Designing a nanobody against the J domain of Schizosaccharomyces pombe protein C63.13

Target J domain: DYYAILNITPKASAEEIKYAYKKAALETHPDRVSPSARARATEQFQLVNEAYYVLSDNSRRAQYDRES

Starting nanobody: EVQLLESGGGLVQPGGSLRLSCAASGFTFSFYFMSWVRQAPGKGPEWVSGITGYRGLAYYARSVEGRFTISRDNSKNTLYLQMNSLRAEDTAVYYCAKVRIVGAGRNPLYIDHRGQGTLVTVSS

Predicted structure:
Amino acid sequence: DYYAILNITPKASAEEIKYAYKKAALETHPDRVSPSARARATEQFQLVNEAYYVLSDNSRRAQYDRES
Amino acid sequence: EVQLLESGGGLVQPGGSLRLSCAASGFTFSFYFMSWVRQAPGKGPEWVSGITGYRGLAYYARSVEGRFTISRDNSKNTLYLQMNSLRAEDTAVYYCAKVRIVGAGRNPLYIDHRGQGTLVTVSS
């Protein structure tokens, strides 16, 4: 669930999604972890970025909401 | 090392069909947005279709929507493009691309790696 990945509800506004993304991206960024944890952090970071890609655009968000 | 190996190209008549495959290795396939990009002779690259890693949500350029279907099999590390109702303007080298999503900005999709391509020629 992309909303859960960003720690927001499906009712979130565009501004709430943007804020949630910035927070999640900062917390999962691979540069903020030890080298031994970077592969896992990179995967989490990509998941956060994918959630934002889908939810930040009205058309992609509408498609996601229909199919969930 | 990341490897992307396209196959399935060939010569086909207008109205025909082809199915392209891309075998991926060297990364955790299921975590990455994947795309098909094509380049016709004498032209710049054109994004064709993309698919998310997590939910498998498919997106298409308007020029191919309704005719092409992107899919993936995460258990086989393979990306597919089913191409139906092919037209002469679909003639191009088709590349499989691993995409890194950059969250900010107008164009968030960044091609991290692409394969060597497979040629599709649509001609009568």
């Amino acid at each position: 669930d992309y909303y859960a990945i960003l720690n927001i509800t499906p009712k979130a506004s565009a501004e709430e999604i943007k804020y949630a993304y910035k927070k999640a991206a900062l917390e999962t960024h691979p540069d903020r972890v030890s080298p031994s944890a970077r592969a896992r952090a990179t995967e989490q970071f990509q998941l956060v970025n994918e959630a934002y890609y889908v939810l930040s655009d009205n058309s992609r968000r509408a498609q996601y909401d229909r199919e969930s | 090392e990341v490897q992307l190996l396209e196959s399935g190209g060939g010569l086909v008549q207008p109205g025909g069909s082809l199915r392209l495959s891309c075998a991926a290795s060297g990364f955790t396939f299921s975590f990455y947005f994947m795309s098909w990009v094509r380049q016709a002779p004498g032209k710049g690259p054109e994004w064709v279709s993309g698919i998310t890693g997590y939910r498998g949500l498919a997106y298409y350029a308007r020029s191919v929507e309704g005719r092409f279907t992107i899919s993936r099999d995460n258990s086989k590390n393979t990306l597919y493009l089913q191409m139906n109702s092919l037209r002469a303007e679909d003639t191009a080298v088709y590349y499989c691309a691993k995409v890194r999503i950059v969250g900010a900005g107008r164009n968030p999709l960044y091609i991290d790696h692409r394969g060597q391509g497979t040629l599709v020629t649509v001609s009568s």

The site is mostly helical. The nanobody's CDR1 meets target Glu43 and Gln46, CDR2 covers target Glu50, Val54, Tyr64 and the N-terminus, and CDR3 reaches target Tyr21, Asn49 and Tyr53. Numbering runs sequentially along each chain, following no antibody scheme. All structures and binding effects, however plausible, are computed predictions rather than measurements.

Each mutant is made from the best design so far and compared with it. Substituted residues always belong to the binder.

1. Ala58 to Lys is predicted to be neutral. Both residues only graze target Gln63, so the longer, charged side chain appears to add nothing at this CDR2 position. Ala58 stays.

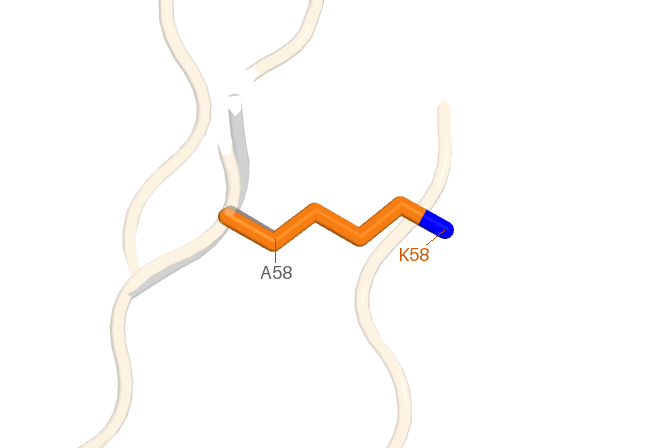
Ala58 to Lys, with the old side chain gray and the new one orange; target residues, blue in close-ups, are too distant to be drawn here. In every panel, a dashed line is a polar contact in that particular model; only those that persist from model to model count as bonds in the text.

2. Tyr54 to Gln with Tyr59 to Thr gives a far poorer predicted binder. Tyr54 lies against target Asp1, Tyr2, Ile5 and Leu47, and Tyr59 against target Tyr53 and Arg60. The mutant cannot be placed reliably on the target. Losing both rings probably removes too much CDR2 packing, though their effects cannot be separated.

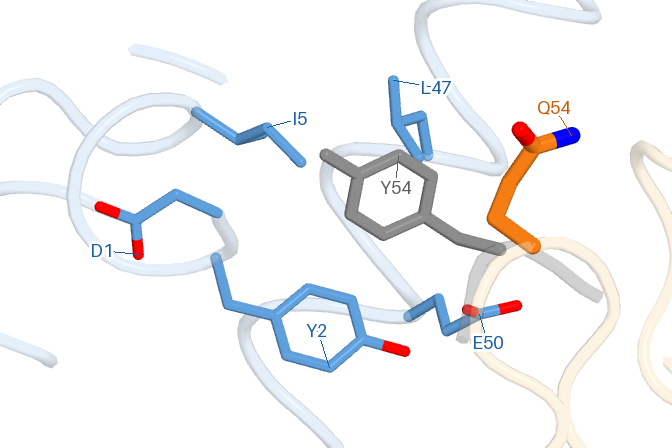
Tyr54 to Gln, overlaid on the earlier design's pose, with target Asp1, Tyr2, Ile5, Leu47 and Glu50.

3. With Tyr59 to Phe and Arg100 to Tyr, the modelled interface improves. Phe59 keeps the contacts with target Tyr53 and Arg60 and adds Gln63. In CDR3, Arg100 hardly reaches target Gln46, whereas Tyr100 rests against both Gln46 and Phe45 of the target. An aromatic ring plausibly suits that patch better than a flexible charged group, but either substitution could supply the gain. Both are carried forward.

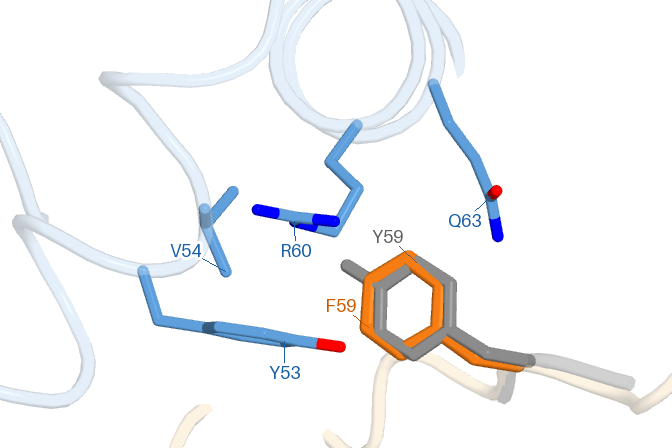
Tyr59 to Phe beside target Tyr53, Val54, Arg60 and Gln63.

4. Leu57 to Asn with Phe59 to Tyr is expected to reduce affinity. Leu57 nestles among target Val54, Gln63, Tyr64 and Glu67. Asn57 trades that packing for hydrogen bonds to target Tyr2 and Glu67, while Tyr59 loses target Gln63. Polar groups must shed water to form such bonds, which may explain why they do not repay the loss.

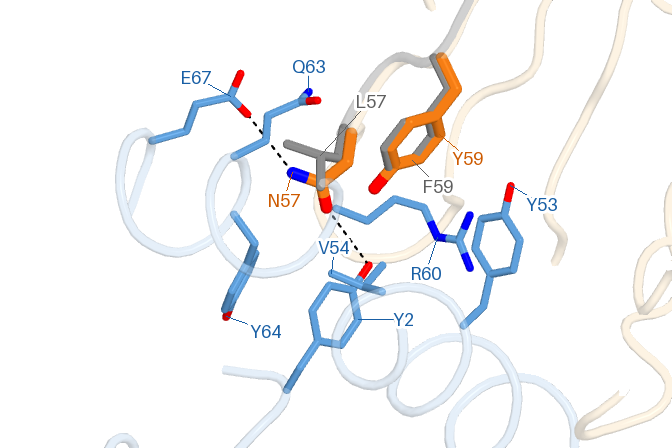
Leu57 to Asn and Phe59 to Tyr among target Tyr2, Tyr53, Val54, Gln63, Tyr64 and Glu67.

5. Thr28 to Val is predicted to be strongly deleterious. This CDR1 threonine hydrogen-bonds to target Glu43. Valine has nearly the same shape and still touches the glutamate, but carries a methyl in place of the hydroxyl, which points to the hydrogen bond as the valuable feature.

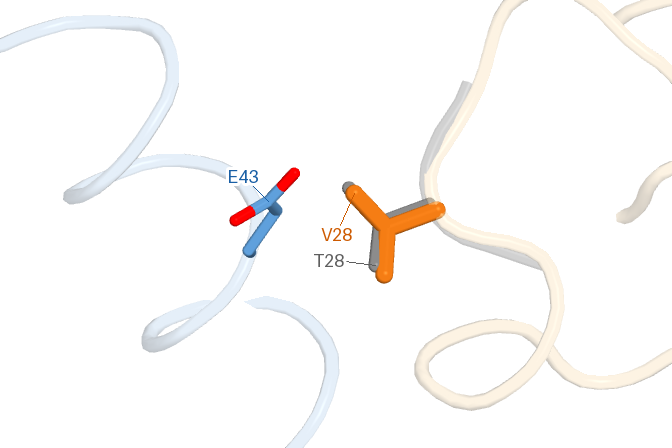
Thr28 to Val next to target Glu43.

6. Thr52 to Asn makes a much poorer predicted binder. Thr52 sits against target Glu50, and a longer amide may fit badly there. No dependable binding mode emerges for the mutant, so the cause remains uncertain.

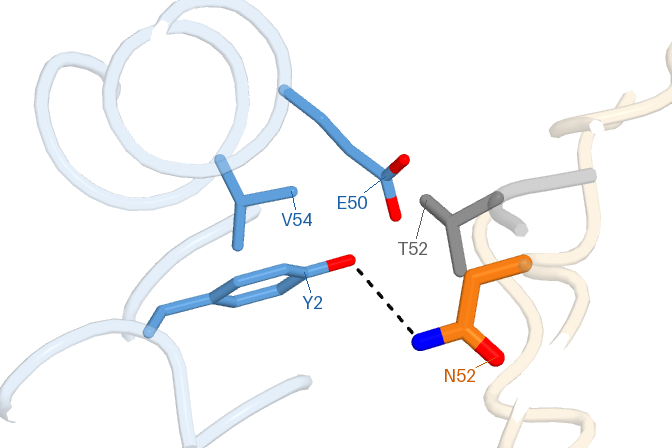
Thr52 to Asn with target Tyr2, Glu50 and Val54.

7. Tyr32 to Phe leaves predicted affinity about the same. Either ring contacts target Glu43 and Gln46, suggesting that the hydroxyl contributes little at this CDR1 position. Tyr32 is retained.

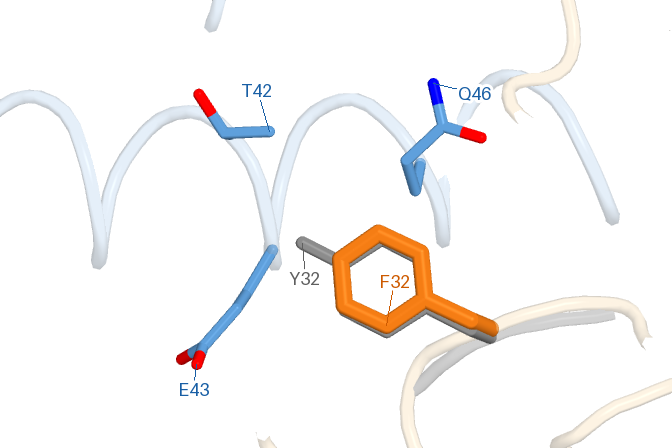
Tyr32 to Phe near target Thr42, Glu43 and Gln46.

8. With Tyr100 to Gln and Ile101 to Gln, the modelled interface deteriorates. Ile101 lies against target Asn49 and Glu50, and its backbone hydrogen-bonds to target Gln46 and Asn49. In the mutant, Gln100 takes over the backbone bond to target Gln46 and Gln101 touches target Phe45, but neither engages Asn49. Binder Thr28 also loses its hydrogen bond. Together, the flexible polar side chains seem to seat CDR3 less well.

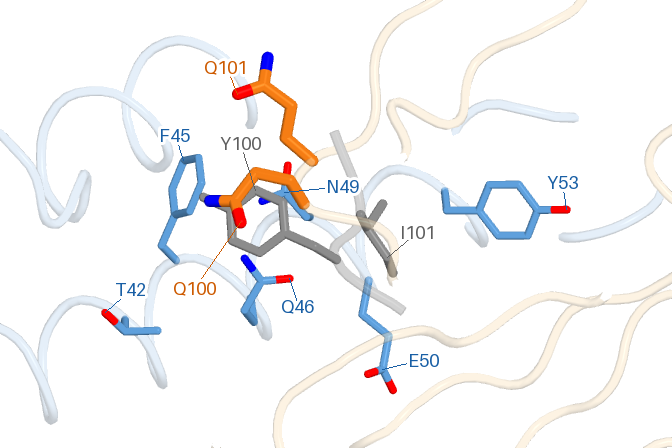
Tyr100 to Gln and Ile101 to Gln with target Phe45, Gln46, Asn49 and Glu50.

9. Gly103 to Tyr is expected to enhance affinity. The glycine only brushes target Tyr21, Asn49 and Tyr52. The new tyrosine lies against target Tyr21 and Tyr52 and hydrogen-bonds to the backbone of target Tyr53. It apparently covers an aromatic surface that glycine, lacking a side chain, leaves unused. This mutant becomes the best design so far.

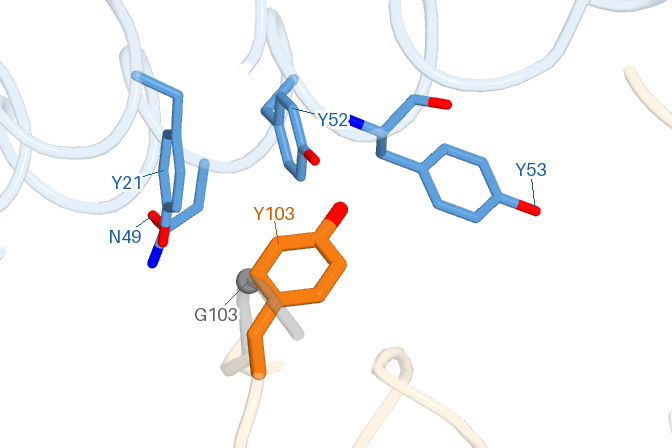
Gly103 to Tyr among target Tyr21, Asn49, Tyr52 and Tyr53.

10. Gly53 to Lys is predicted to be deleterious. Lysine preserves the backbone hydrogen bond to target Glu50 and adds packing against target Leu47 and Glu50. However, binder Thr28 loses its bond to target Glu43, and binder Tyr32 its contact with target Gln46. Making room for a side chain here may displace CDR1.

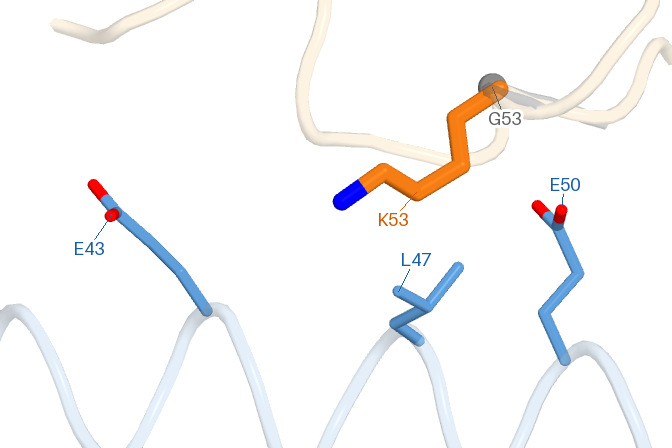
Gly53 to Lys beside target Glu43, Leu47 and Glu50.

11. Tyr54 to Met has little effect on predicted binding. Methionine still contacts target Asp1 and Tyr2, exchanges target Leu47 for Ile5, and keeps the backbone bond to target Glu50. The hydrogen bonds to the target's N-terminus disappear, so a large nonpolar side chain seems able to stand in for the ring. Tyr54 stays.

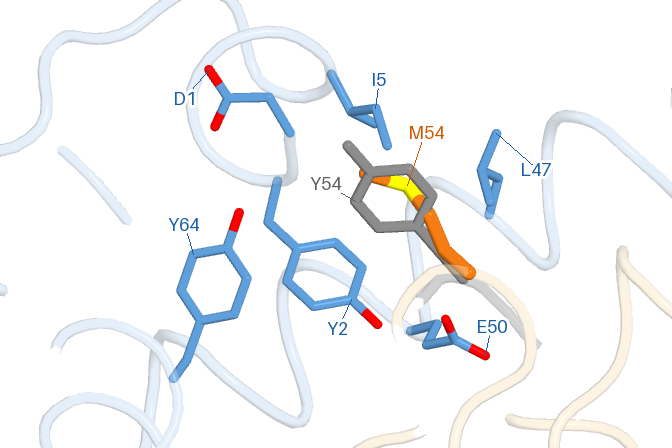
Tyr54 to Met with target Asp1, Tyr2, Ile5, Leu47 and Glu50.

12. Thr52 to Val with Pro108 to Ala is expected to reduce affinity sharply. Val52 meets target Glu50 as threonine does, but Ala108 gives up the proline's contact with target Tyr53. Binder Leu57 and Tyr100 also lose some packing. The missing hydroxyl, a more flexible CDR3, or both could be responsible.

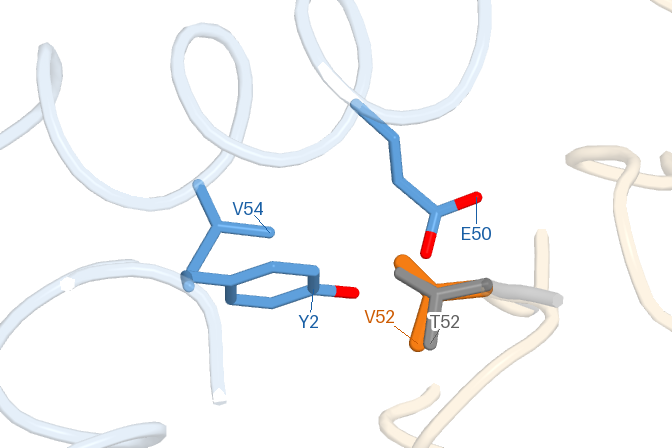
Thr52 to Val near target Tyr2, Glu50 and Val54.

13. Tyr32 to Leu yields a far poorer predicted binder. The tyrosine rests on target Gln46, whereas leucine finds no lasting contact, and the bond from binder Thr28 to target Glu43 is lost. Since phenylalanine is tolerated here, the position appears to need a flat ring, beyond simple hydrophobicity.

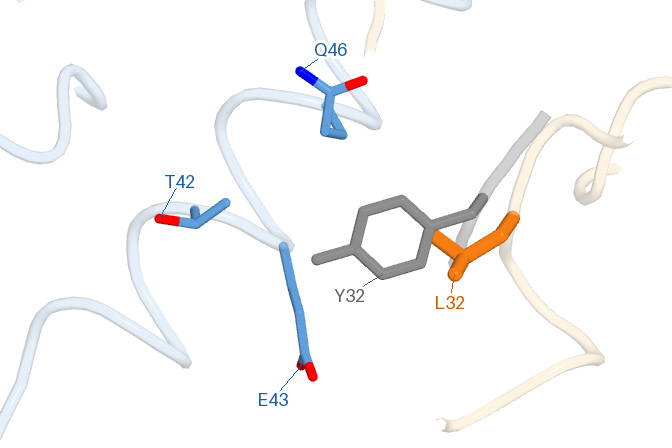
Tyr32 to Leu with target Thr42, Glu43 and Gln46.

14. On changing Ile101 to Val, the modelled interface deteriorates markedly. Valine keeps the packing and backbone bond with target Asn49, but loses contact with target Glu50 and the backbone bond to target Gln46. Isoleucine's extra carbon probably helps to position the loop against the helix.

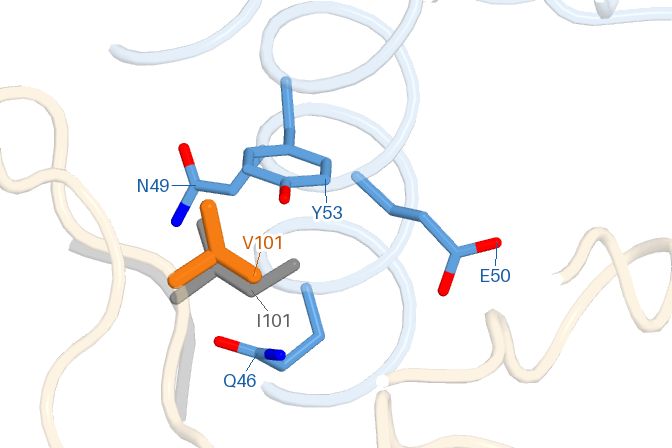
Ile101 to Val beside target Gln46, Asn49, Glu50 and Tyr53.

15. Tyr54 to Gly with Tyr103 to Asp is predicted to be highly deleterious. Gly54 holds none of the tyrosine's contacts around the target's N-terminus, and Asp103 retains only target Tyr21. Two separate patches lose aromatic packing at once, so the share of each is unknown.

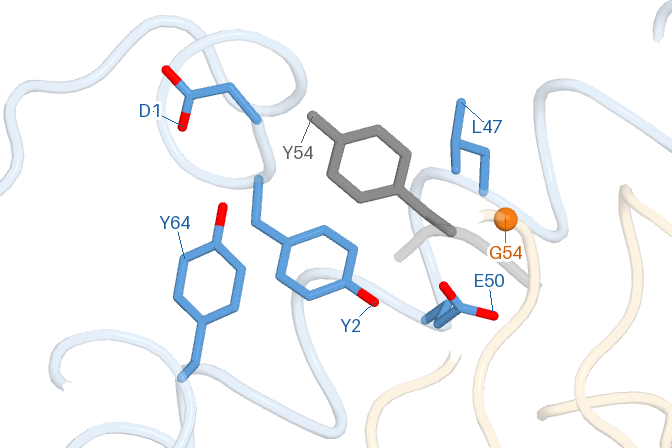
Tyr54 to Gly with target Asp1, Tyr2, Leu47, Glu50 and Tyr64.

16. Thr52 to Ser with Tyr100 to Arg is expected to reduce affinity greatly. Ser52 stays against target Glu50 and gains a hydrogen bond to target Tyr2. Arg100 abandons target Phe45 and scarcely reaches Gln46. The lost ring is a plausible cause, although threonine's methyl group may matter too.

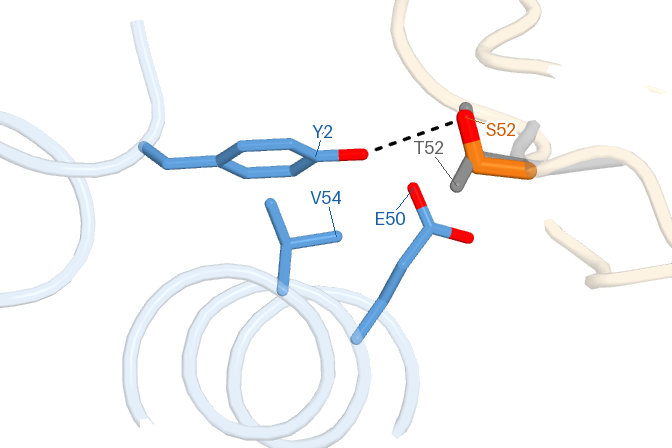
Thr52 to Ser near target Tyr2, Glu50 and Val54.

17. Tyr100 to Leu produces a poorer predicted binder. Leucine keeps target Gln46 but misses target Phe45, and new contacts from binder Ile101 and Tyr103 do not compensate. This substitution isolates position 100 and suggests that ring-to-ring packing is useful there.

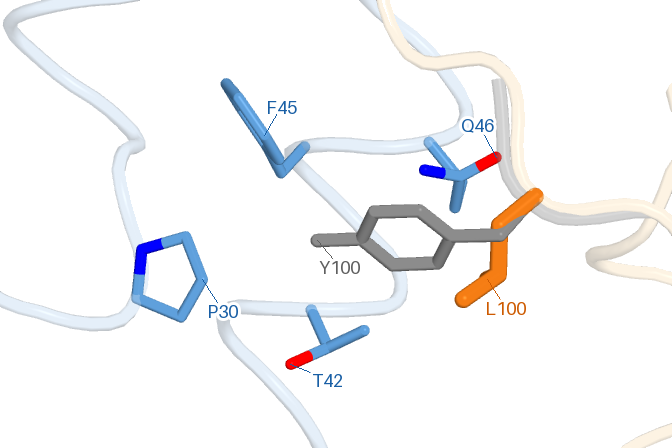
Tyr100 to Leu among target Pro30, Thr42, Phe45 and Gln46.

18. Leu57 to Arg is predicted to be severely deleterious. Leucine fits among target Val54, Gln63, Tyr64 and Glu67, while the mutant has no reliably modelled position. A long, charged side chain probably suits this spot poorly, despite the nearby glutamate.

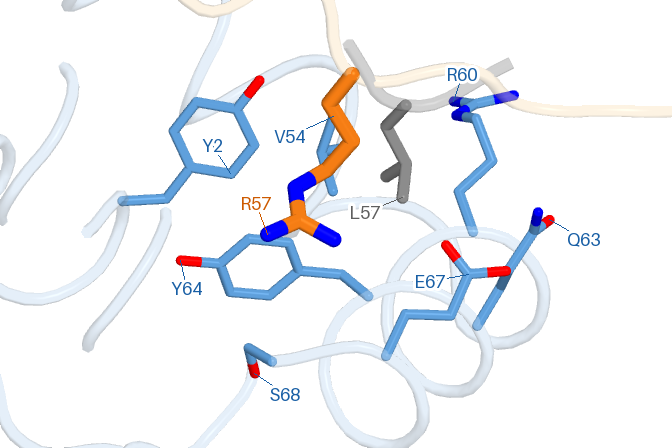
Leu57 to Arg with target Val54, Arg60, Gln63, Tyr64 and Glu67.

The best design overall is mutant 9, which carries Tyr59 to Phe, Arg100 to Tyr and Gly103 to Tyr. It is a far better predicted binder than the starting nanobody, and its interface is modelled with confidence.

Final nanobody: EVQLLESGGGLVQPGGSLRLSCAASGFTFSFYFMSWVRQAPGKGPEWVSGITGYRGLAFYARSVEGRFTISRDNSKNTLYLQMNSLRAEDTAVYYCAKVYIVYAGRNPLYIDHRGQGTLVTVSS

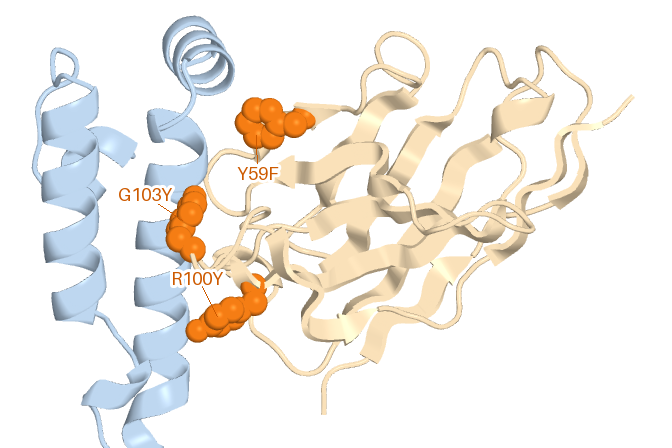
The final complex, with the target pale blue, the binder pale orange and the side chains that differ from the start as orange spheres.

Against this target, the predictions favor aromatic and nonpolar packing along the helices. In CDR3, they favor Tyr100 against target Phe45, Tyr103 against target Tyr21 and Tyr52, and Ile101 over target Asn49 and Glu50. In CDR2, they favor Leu57 beside target Val54 and Tyr64, a ring at 59 (Phe in the best design), and a bulky Tyr or Met at 54, with compact Thr52 and Gly53 against target Glu50. In CDR1, they favor the Thr28 hydroxyl for target Glu43 and Tyr or Phe at 32. Binder position 58 accepts Ala or Lys.

The predictions argue against polar or charged replacements at binder position 57, added bulk at 52 or 53, a shorter side chain at 101, and leucine in place of the rings at 32 or 100. Even conservative substitutions, such as valine at 28 or 101, can carry a large predicted cost.